Interviewer: What surface does this binder cover?

Designer: A mostly helical face of a Bacteroidales lysozyme, where hydrophobic patches lie among arginines and lysines, along with the adjoining loops. The binder has 94 residues and three helices. Every structure and effect on binding discussed here is predicted by computation, not measured.

Interviewer: The target sequence is: MERCAVFRRFGKDSVLLAVLSYNVGVYRLLGGGRLKKSRLVRKLEAGDRDIYREYVSFRMYRGKVLKGLEVRRKVEFALLFVP

The starting binder is: QEIDKEIVKELAKIAVKRGEGKKMIKNIKKMLKIFKKQMKKDRKSYLEDDKPLTEDEANDLEKNLKKTNKLLKLILKKLKKMEGEEDDEDEDED

This is the structural model for those sequences.
Amino acid sequence: MERCAVFRRFGKDSVLLAVLSYNVGVYRLLGGGRLKKSRLVRKLEAGDRDIYREYVSFRMYRGKVLKGLEVRRKVEFALLFVP
Amino acid sequence: QEIDKEIVKELAKIAVKRGEGKKMIKNIKKMLKIFKKQMKKDRKSYLEDDKPLTEDEANDLEKNLKKTNKLLKLILKKLKKMEGEEDDEDEDED
Repeated sequence: MERCAVFRRFGKDSVLLAVLSYNVGVYRLLGGGRLKKSRLVRKLEAGDRDIYREYVSFRMYRGKVLKGLEVRRKVEFALLFVP
Repeated sequence: QEIDKEIVKELAKIAVKRGEGKKMIKNIKKMLKIFKKQMKKDRKSYLEDDKPLTEDEANDLEKNLKKTNKLLKLILKKLKKMEGEEDDEDEDED
């Protein structure tokens, strides 16, 4: 329920954000605890549709850039993002 | 950890409401095929890097990615019901 309610407010971006959140966690996207709200979410809340760079930036695991994650983000964005 | 059925229903509703349900069905099918194939290549890459993940780290990462794949499969299933598509080839034939 919590995650459902949180992403509902993002309208057409909800599917993209929900999919990402299952990989990186809600707090890293939306902020929580000591984590600041991500630039991705800040741009979406401001109505900025130019978010490819921010979305693809979620390509790290334990501080390491992984090509496999980068490819995954690119595919997710291409197929789930609604302009 | 468990995928919330309500989020799946809500996400599918959003897509259908926008008239994008059939397009999303096609796109999610495509994503799942890509991710299934890519996961094998990715594990090899994670373990054979100059700074490799441990097997436990690779397993943990893969568990997270499989959970996301499961979310996509559930959304796909719900979209098919809402759009009236039941008998496509579906799931992992071969």

Each round makes replacements in the incumbent, the best design so far. What do D4L and K51A do?

Designer: Predicted affinity falls, so the starting design stays. Near the binder's N-terminus, Leu4 trades a hydrogen bond to the target's Met1 backbone for packing against Tyr22. In the binder's loop between helices 2 and 3, Ala51 loses a backbone hydrogen bond to target Lys64. Either loss could matter.

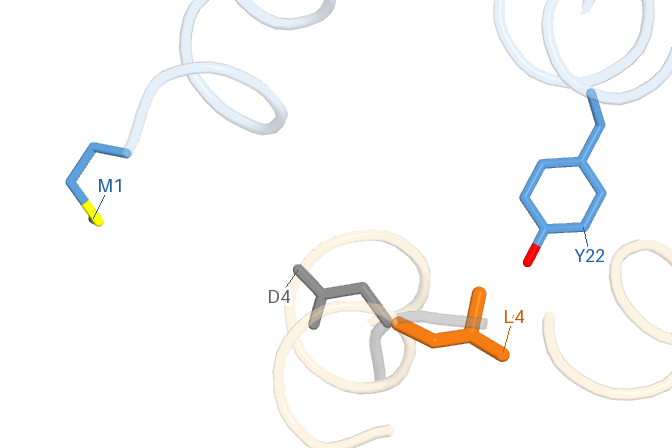
D4L beside target Met1 and Tyr22, with the old side chain gray, the new one orange and target residues blue. In every panel, a dashed line is a polar contact in that particular model; a bond that most other predictions lack is treated as absent in the text.

Interviewer: What about I14V, N27V, D49G and P52N?

Designer: The modelled interface deteriorates sharply, and they are dropped. In binder helix 2, Val27 still rests on target Leu79 but cannot make asparagine's hydrogen bond to its backbone. The other positions have little target contact, making that bond a plausible cause, although the binder's N-terminal region also loses contacts.

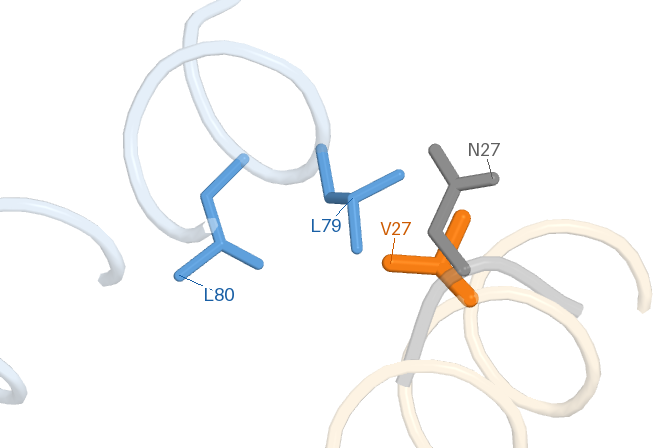
N27V with target Leu79 and Leu80.

Interviewer: And I7F, R18E, M39I and P52I?

Designer: Predicted affinity rises, and this becomes the incumbent. In binder helix 1, Phe7 keeps isoleucine's contacts with target Arg3 and Cys4 and reaches Ala18, Tyr22 and the target's own Phe7, apparently filling a hydrophobic pocket. The binder's loop residue Ile52 gains a backbone hydrogen bond to target Lys64 and lies against Lys64 and Leu66. The other replacements alter contacts little, but credit belongs to the set.

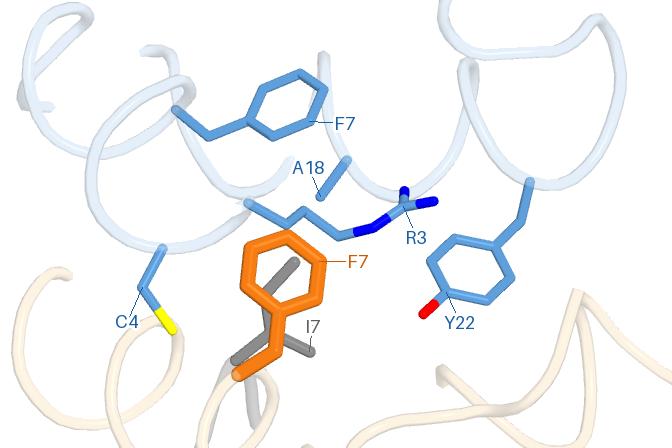
I7F among target Arg3, Cys4, Phe7, Ala18 and Tyr22.

Interviewer: How do Q1E and F7Y fare?

Designer: They are expected to hurt and are not kept. Binder Tyr7 retains only target Cys4 and Ala18 as packing partners. Since binder position 1 hardly engages the target, I suspect the pocket accommodates the added hydroxyl poorly.

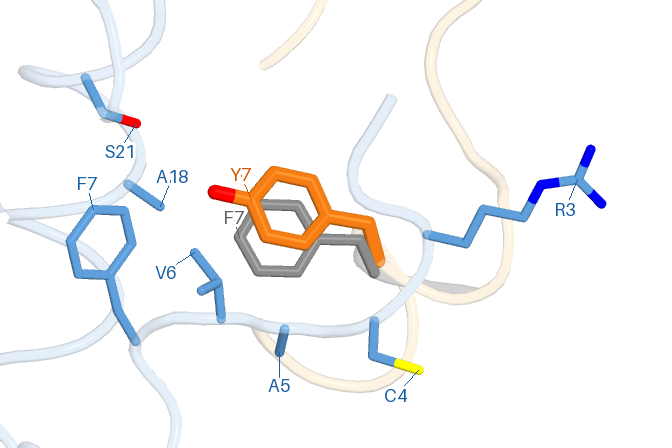
F7Y with target residues including Cys4, Phe7 and Ala18.

Interviewer: What comes of Q1H, F7V, K17E and K30I?

Designer: Predicted affinity is about level, so the incumbent stays. Binder Val7 holds only target Arg3 and Phe7, while Glu17 in binder helix 1 forms a new salt bridge with target Arg8. A gain may be offsetting a loss. Binder Ile30 meets target Leu79 as lysine does.

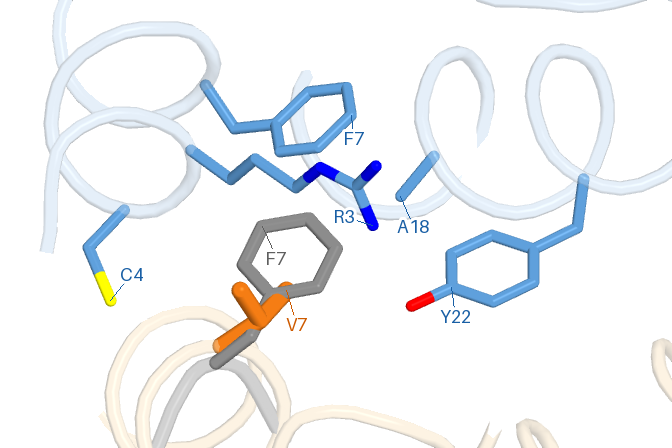
F7V amid target Arg3, Cys4, Phe7, Ala18 and Tyr22.

Interviewer: And Q1H, F7I, E18Y and N64A?

Designer: That set is computed to be unfavorable and is discarded. Binder Ile7 gives up the ring's contacts with target Cys4, Ala18 and Tyr22. Binder Tyr18 adds target Gly11, but helix 2 loses its hold on target Val15 and Val82, so the cost may be spread out.

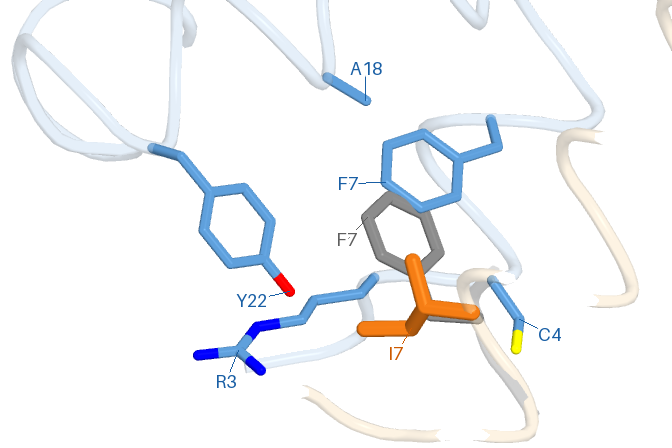
F7I with target Arg3, Cys4, Phe7, Ala18 and Tyr22.

Interviewer: What happens with L11V, E18S, N27D and N64D?

Designer: Predicted affinity falls steeply, and the incumbent stands. In binder helix 1, the shorter Val11 keeps target Val15 but loses Ser14 and Ala18, and binder Ser18 no longer reaches target Lys12. Binder Asp27, lacking asparagine's donor group, loses the hydrogen bond to the target's Leu79 backbone. Any of these could contribute.

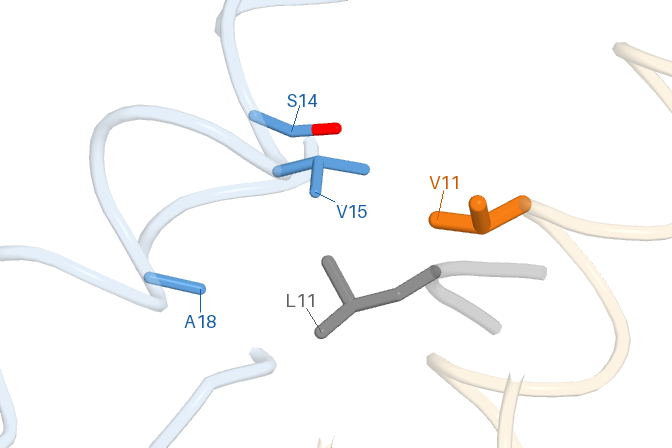
L11V beside target Ser14, Val15 and Ala18.

Interviewer: What about I14V with D60S?

Designer: They are computed to be roughly neutral and are not adopted. Binder Val14 only grazes the target. In binder helix 3, Ser60 preserves the hydrogen bond to target Tyr61 but not the salt bridge to Arg62, suggesting that bridge is dispensable.

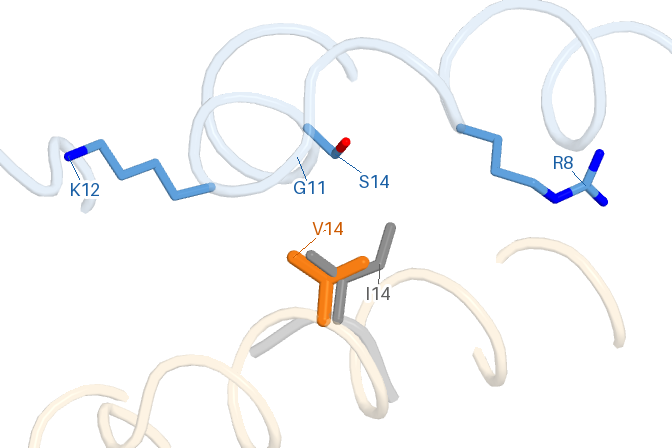
I14V near target Arg8, Gly11, Lys12 and Ser14.

Interviewer: And E2Q with E6D?

Designer: Predicted affinity hardly moves, and the incumbent remains. Both positions lie near the binder's N-terminus and at most brush the target, before or after, which probably explains it.

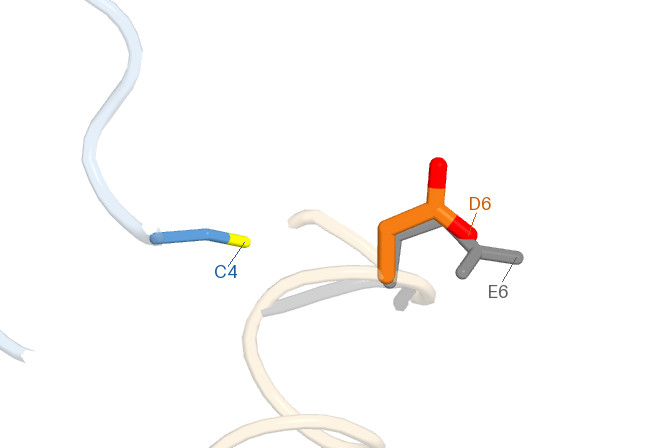
E6D beside target Cys4.

Interviewer: How do E10S, I14T, L53W and K67L turn out?

Designer: The modelled interface deteriorates, so none is kept. In the binder's loop, Trp53 extends beyond target Tyr61 to Arg62, Lys64 and Leu66, but binder Ile52 and Glu57 lose contacts there, perhaps through crowding. Binder Ser10 also forfeits glutamate's salt bridge with target Arg8.

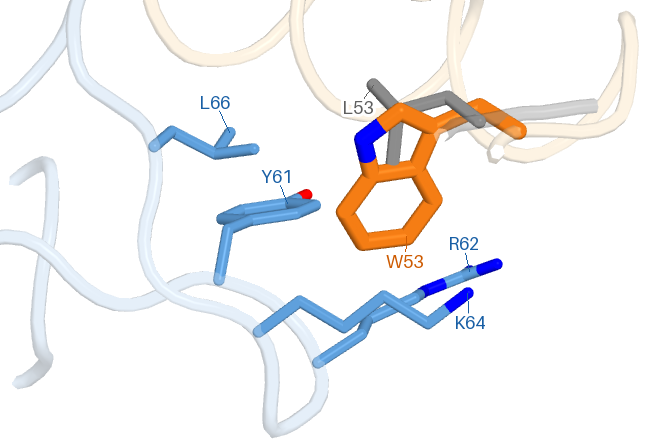
L53W with target Tyr61, Arg62, Lys64 and Leu66.

Interviewer: What of L11S, L53F, D60N and N64I?

Designer: This is expected to be a much weaker binder and is set aside. The binder's small, polar Ser11 scarcely reaches target Val15, probably leaving leucine's patch uncovered. Binder Phe53 and Ile64 gain packing, but binder Ile52 loses its backbone hydrogen bond to target Lys64.

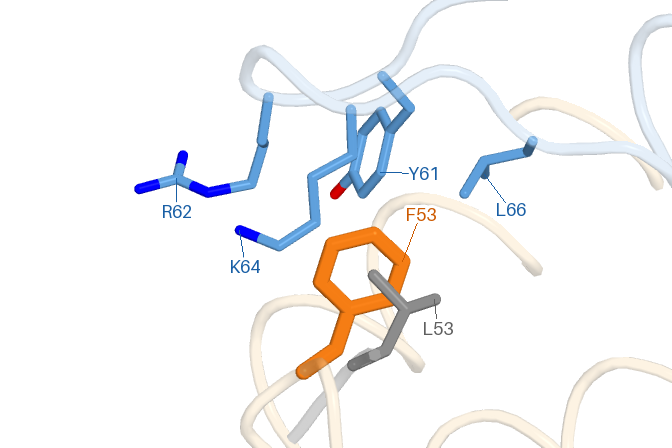
L53F beside target Tyr61, Arg62, Lys64 and Leu66.

Interviewer: And I28Y with I39Y, both in helix 2?

Designer: The pair is expected to hurt and is dropped. Binder Tyr28 settles against target Leu80, while Tyr39 finds no lasting partner. Contacts with target Phe7, Ser14 and Val82 are lost elsewhere, so the extra bulk may shift the binder's helices.

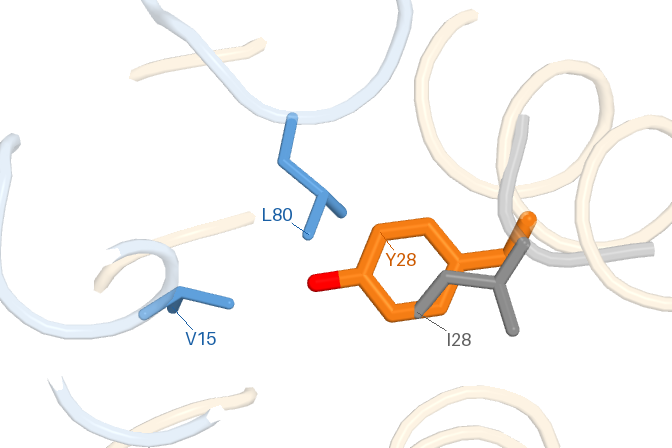
I28Y with target Val15 and Leu80.

Interviewer: What do E2N, F7Y, I14V and E57N give?

Designer: Predicted affinity falls, leaving the incumbent in place. Binder Tyr7 keeps most of the pocket this time but again misses target Phe7. In binder helix 3, uncharged Asn57 retains the backbone hydrogen bond to target Tyr61 but loses salt bridges to Arg62 and Lys64. These effects cannot be separated.

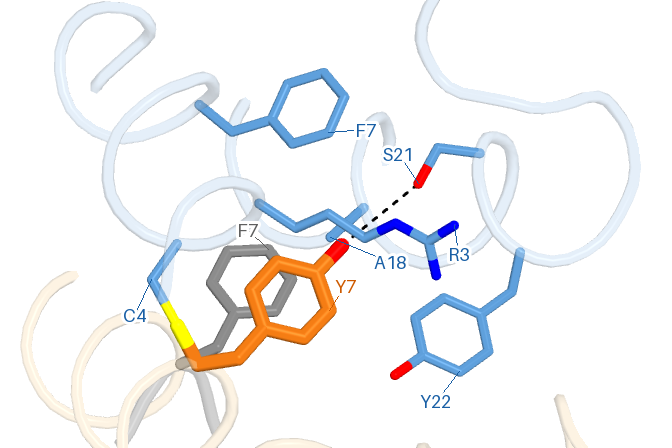
F7Y among target Arg3, Cys4, Phe7, Ala18, Ser21 and Tyr22.

Interviewer: And I14F with L65F?

Designer: They are computed to be unfavorable and are left out. Binder Phe14 adds target Arg8 and Gly11 to its contact with Ser14, and Phe65 in binder helix 3 lies against target Arg72 as leucine does. The contacts do not explain this result.

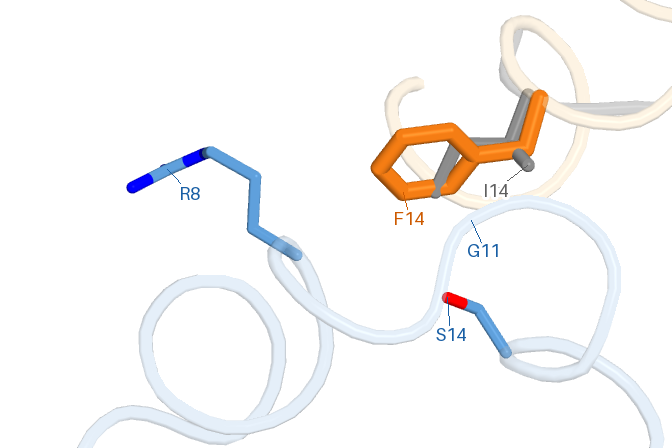
I14F near target Arg8, Gly11 and Ser14.

Interviewer: How about E18R, E20I, Q38F and L53K?

Designer: The modelled interface deteriorates greatly, and the incumbent holds. Phe38 in binder helix 2 gains packing with target Gly68 and Val71, but binder Lys53 leaves target Tyr61, and binder Ile52 lets go of target Lys64. A positive charge may be unwelcome beside that basic loop. Binder Ile20 also loses most contact with target Val82.

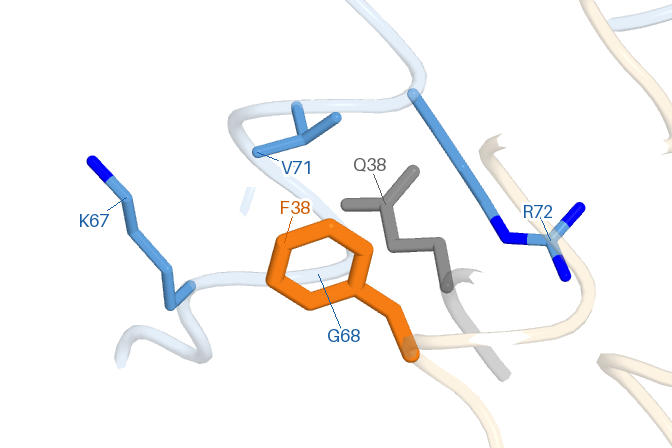
Q38F with target Lys67, Gly68, Val71 and Arg72.

Interviewer: What follows from L11Y and Q38M?

Designer: Expected binding is much the same, so neither is carried forward. Binder Tyr11 keeps target Val15 and exchanges Ser14 and Ala18 for Lys12, while binder Met38 meets target Val71 and Arg72. Binder Phe7 changes some partners too, so contacts seem redistributed without net gain.

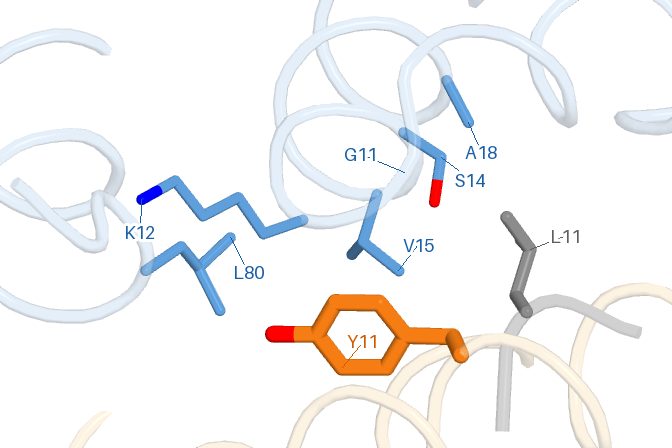
L11Y with target residues including Lys12, Ser14, Val15 and Ala18.

Interviewer: And K17E with K23R?

Designer: Predicted affinity rises, making this the incumbent. Neither lysine has a stable target contact. Binder Glu17 now forms a salt bridge with target Arg8, and Arg23 in binder helix 2 donates a hydrogen bond to the target's Phe81 backbone. This fits the idea that K17E offsets F7V in the earlier round, though neither of these replacements appears alone.

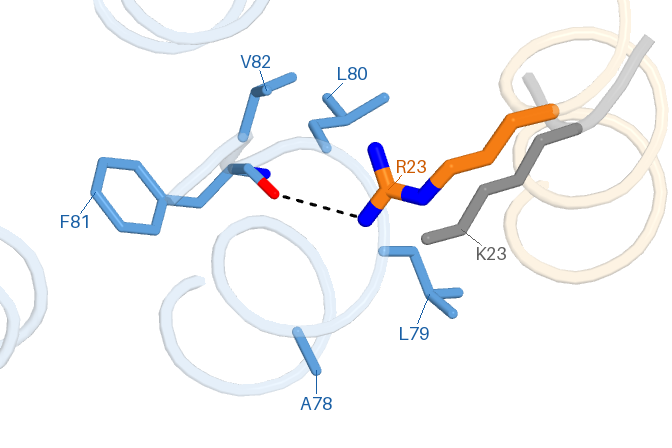
K23R beside target Ala78, Leu79, Leu80, Phe81 and Val82.

Interviewer: Which design is best overall?

Designer: That one, carrying I7F, K17E, R18E, K23R, M39I and P52I. It is expected to be a much stronger binder than the start, and its interface is predicted with confidence.

Its sequence is: QEIDKEFVKELAKIAVEEGEGKRMIKNIKKMLKIFKKQIKKDRKSYLEDDKILTEDEANDLEKNLKKTNKLLKLILKKLKKMEGEEDDEDEDED

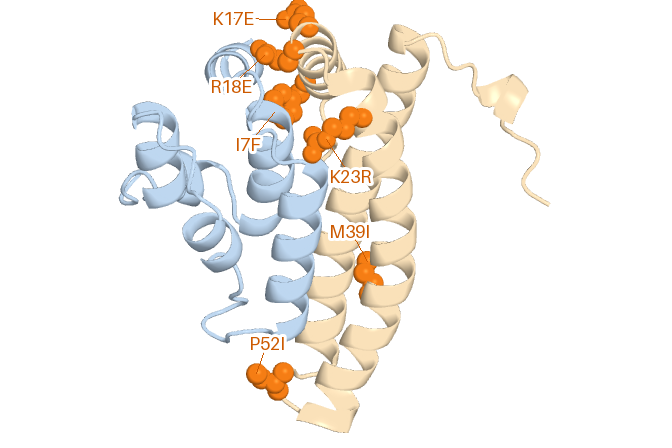
The final complex, with the target pale blue, the binder pale orange and side chains that differ from the start as orange spheres.

Interviewer: What does this target want from a binder?

Designer: On binder helix 1, the predictions favor phenylalanine at 7 for the pocket around target Phe7 and Tyr22, a sizeable side chain such as leucine at 11 over target Val15, and glutamates at 10 and 17 facing target Arg8.

On helix 2, they favor the donors Arg23 and Asn27 for the target's C-terminal backbone. Binder Met31, Ile34 and Phe35 cover the target helix from Arg72 to Leu80, though they are never varied. Further along, the preference is for aliphatic binder Ile52 and Leu53 against the target's Tyr61 to Leu66 loop, with an acid at binder position 57 and a hydrogen-bonding group at 60.

The predictions discourage tyrosine at binder position 7, small residues at 11, losing the donor at 27, and aromatics or lysine at 53. These are inferences from combined replacements, and they suggest judging a larger side chain by what its neighbors lose as well as by what it gains.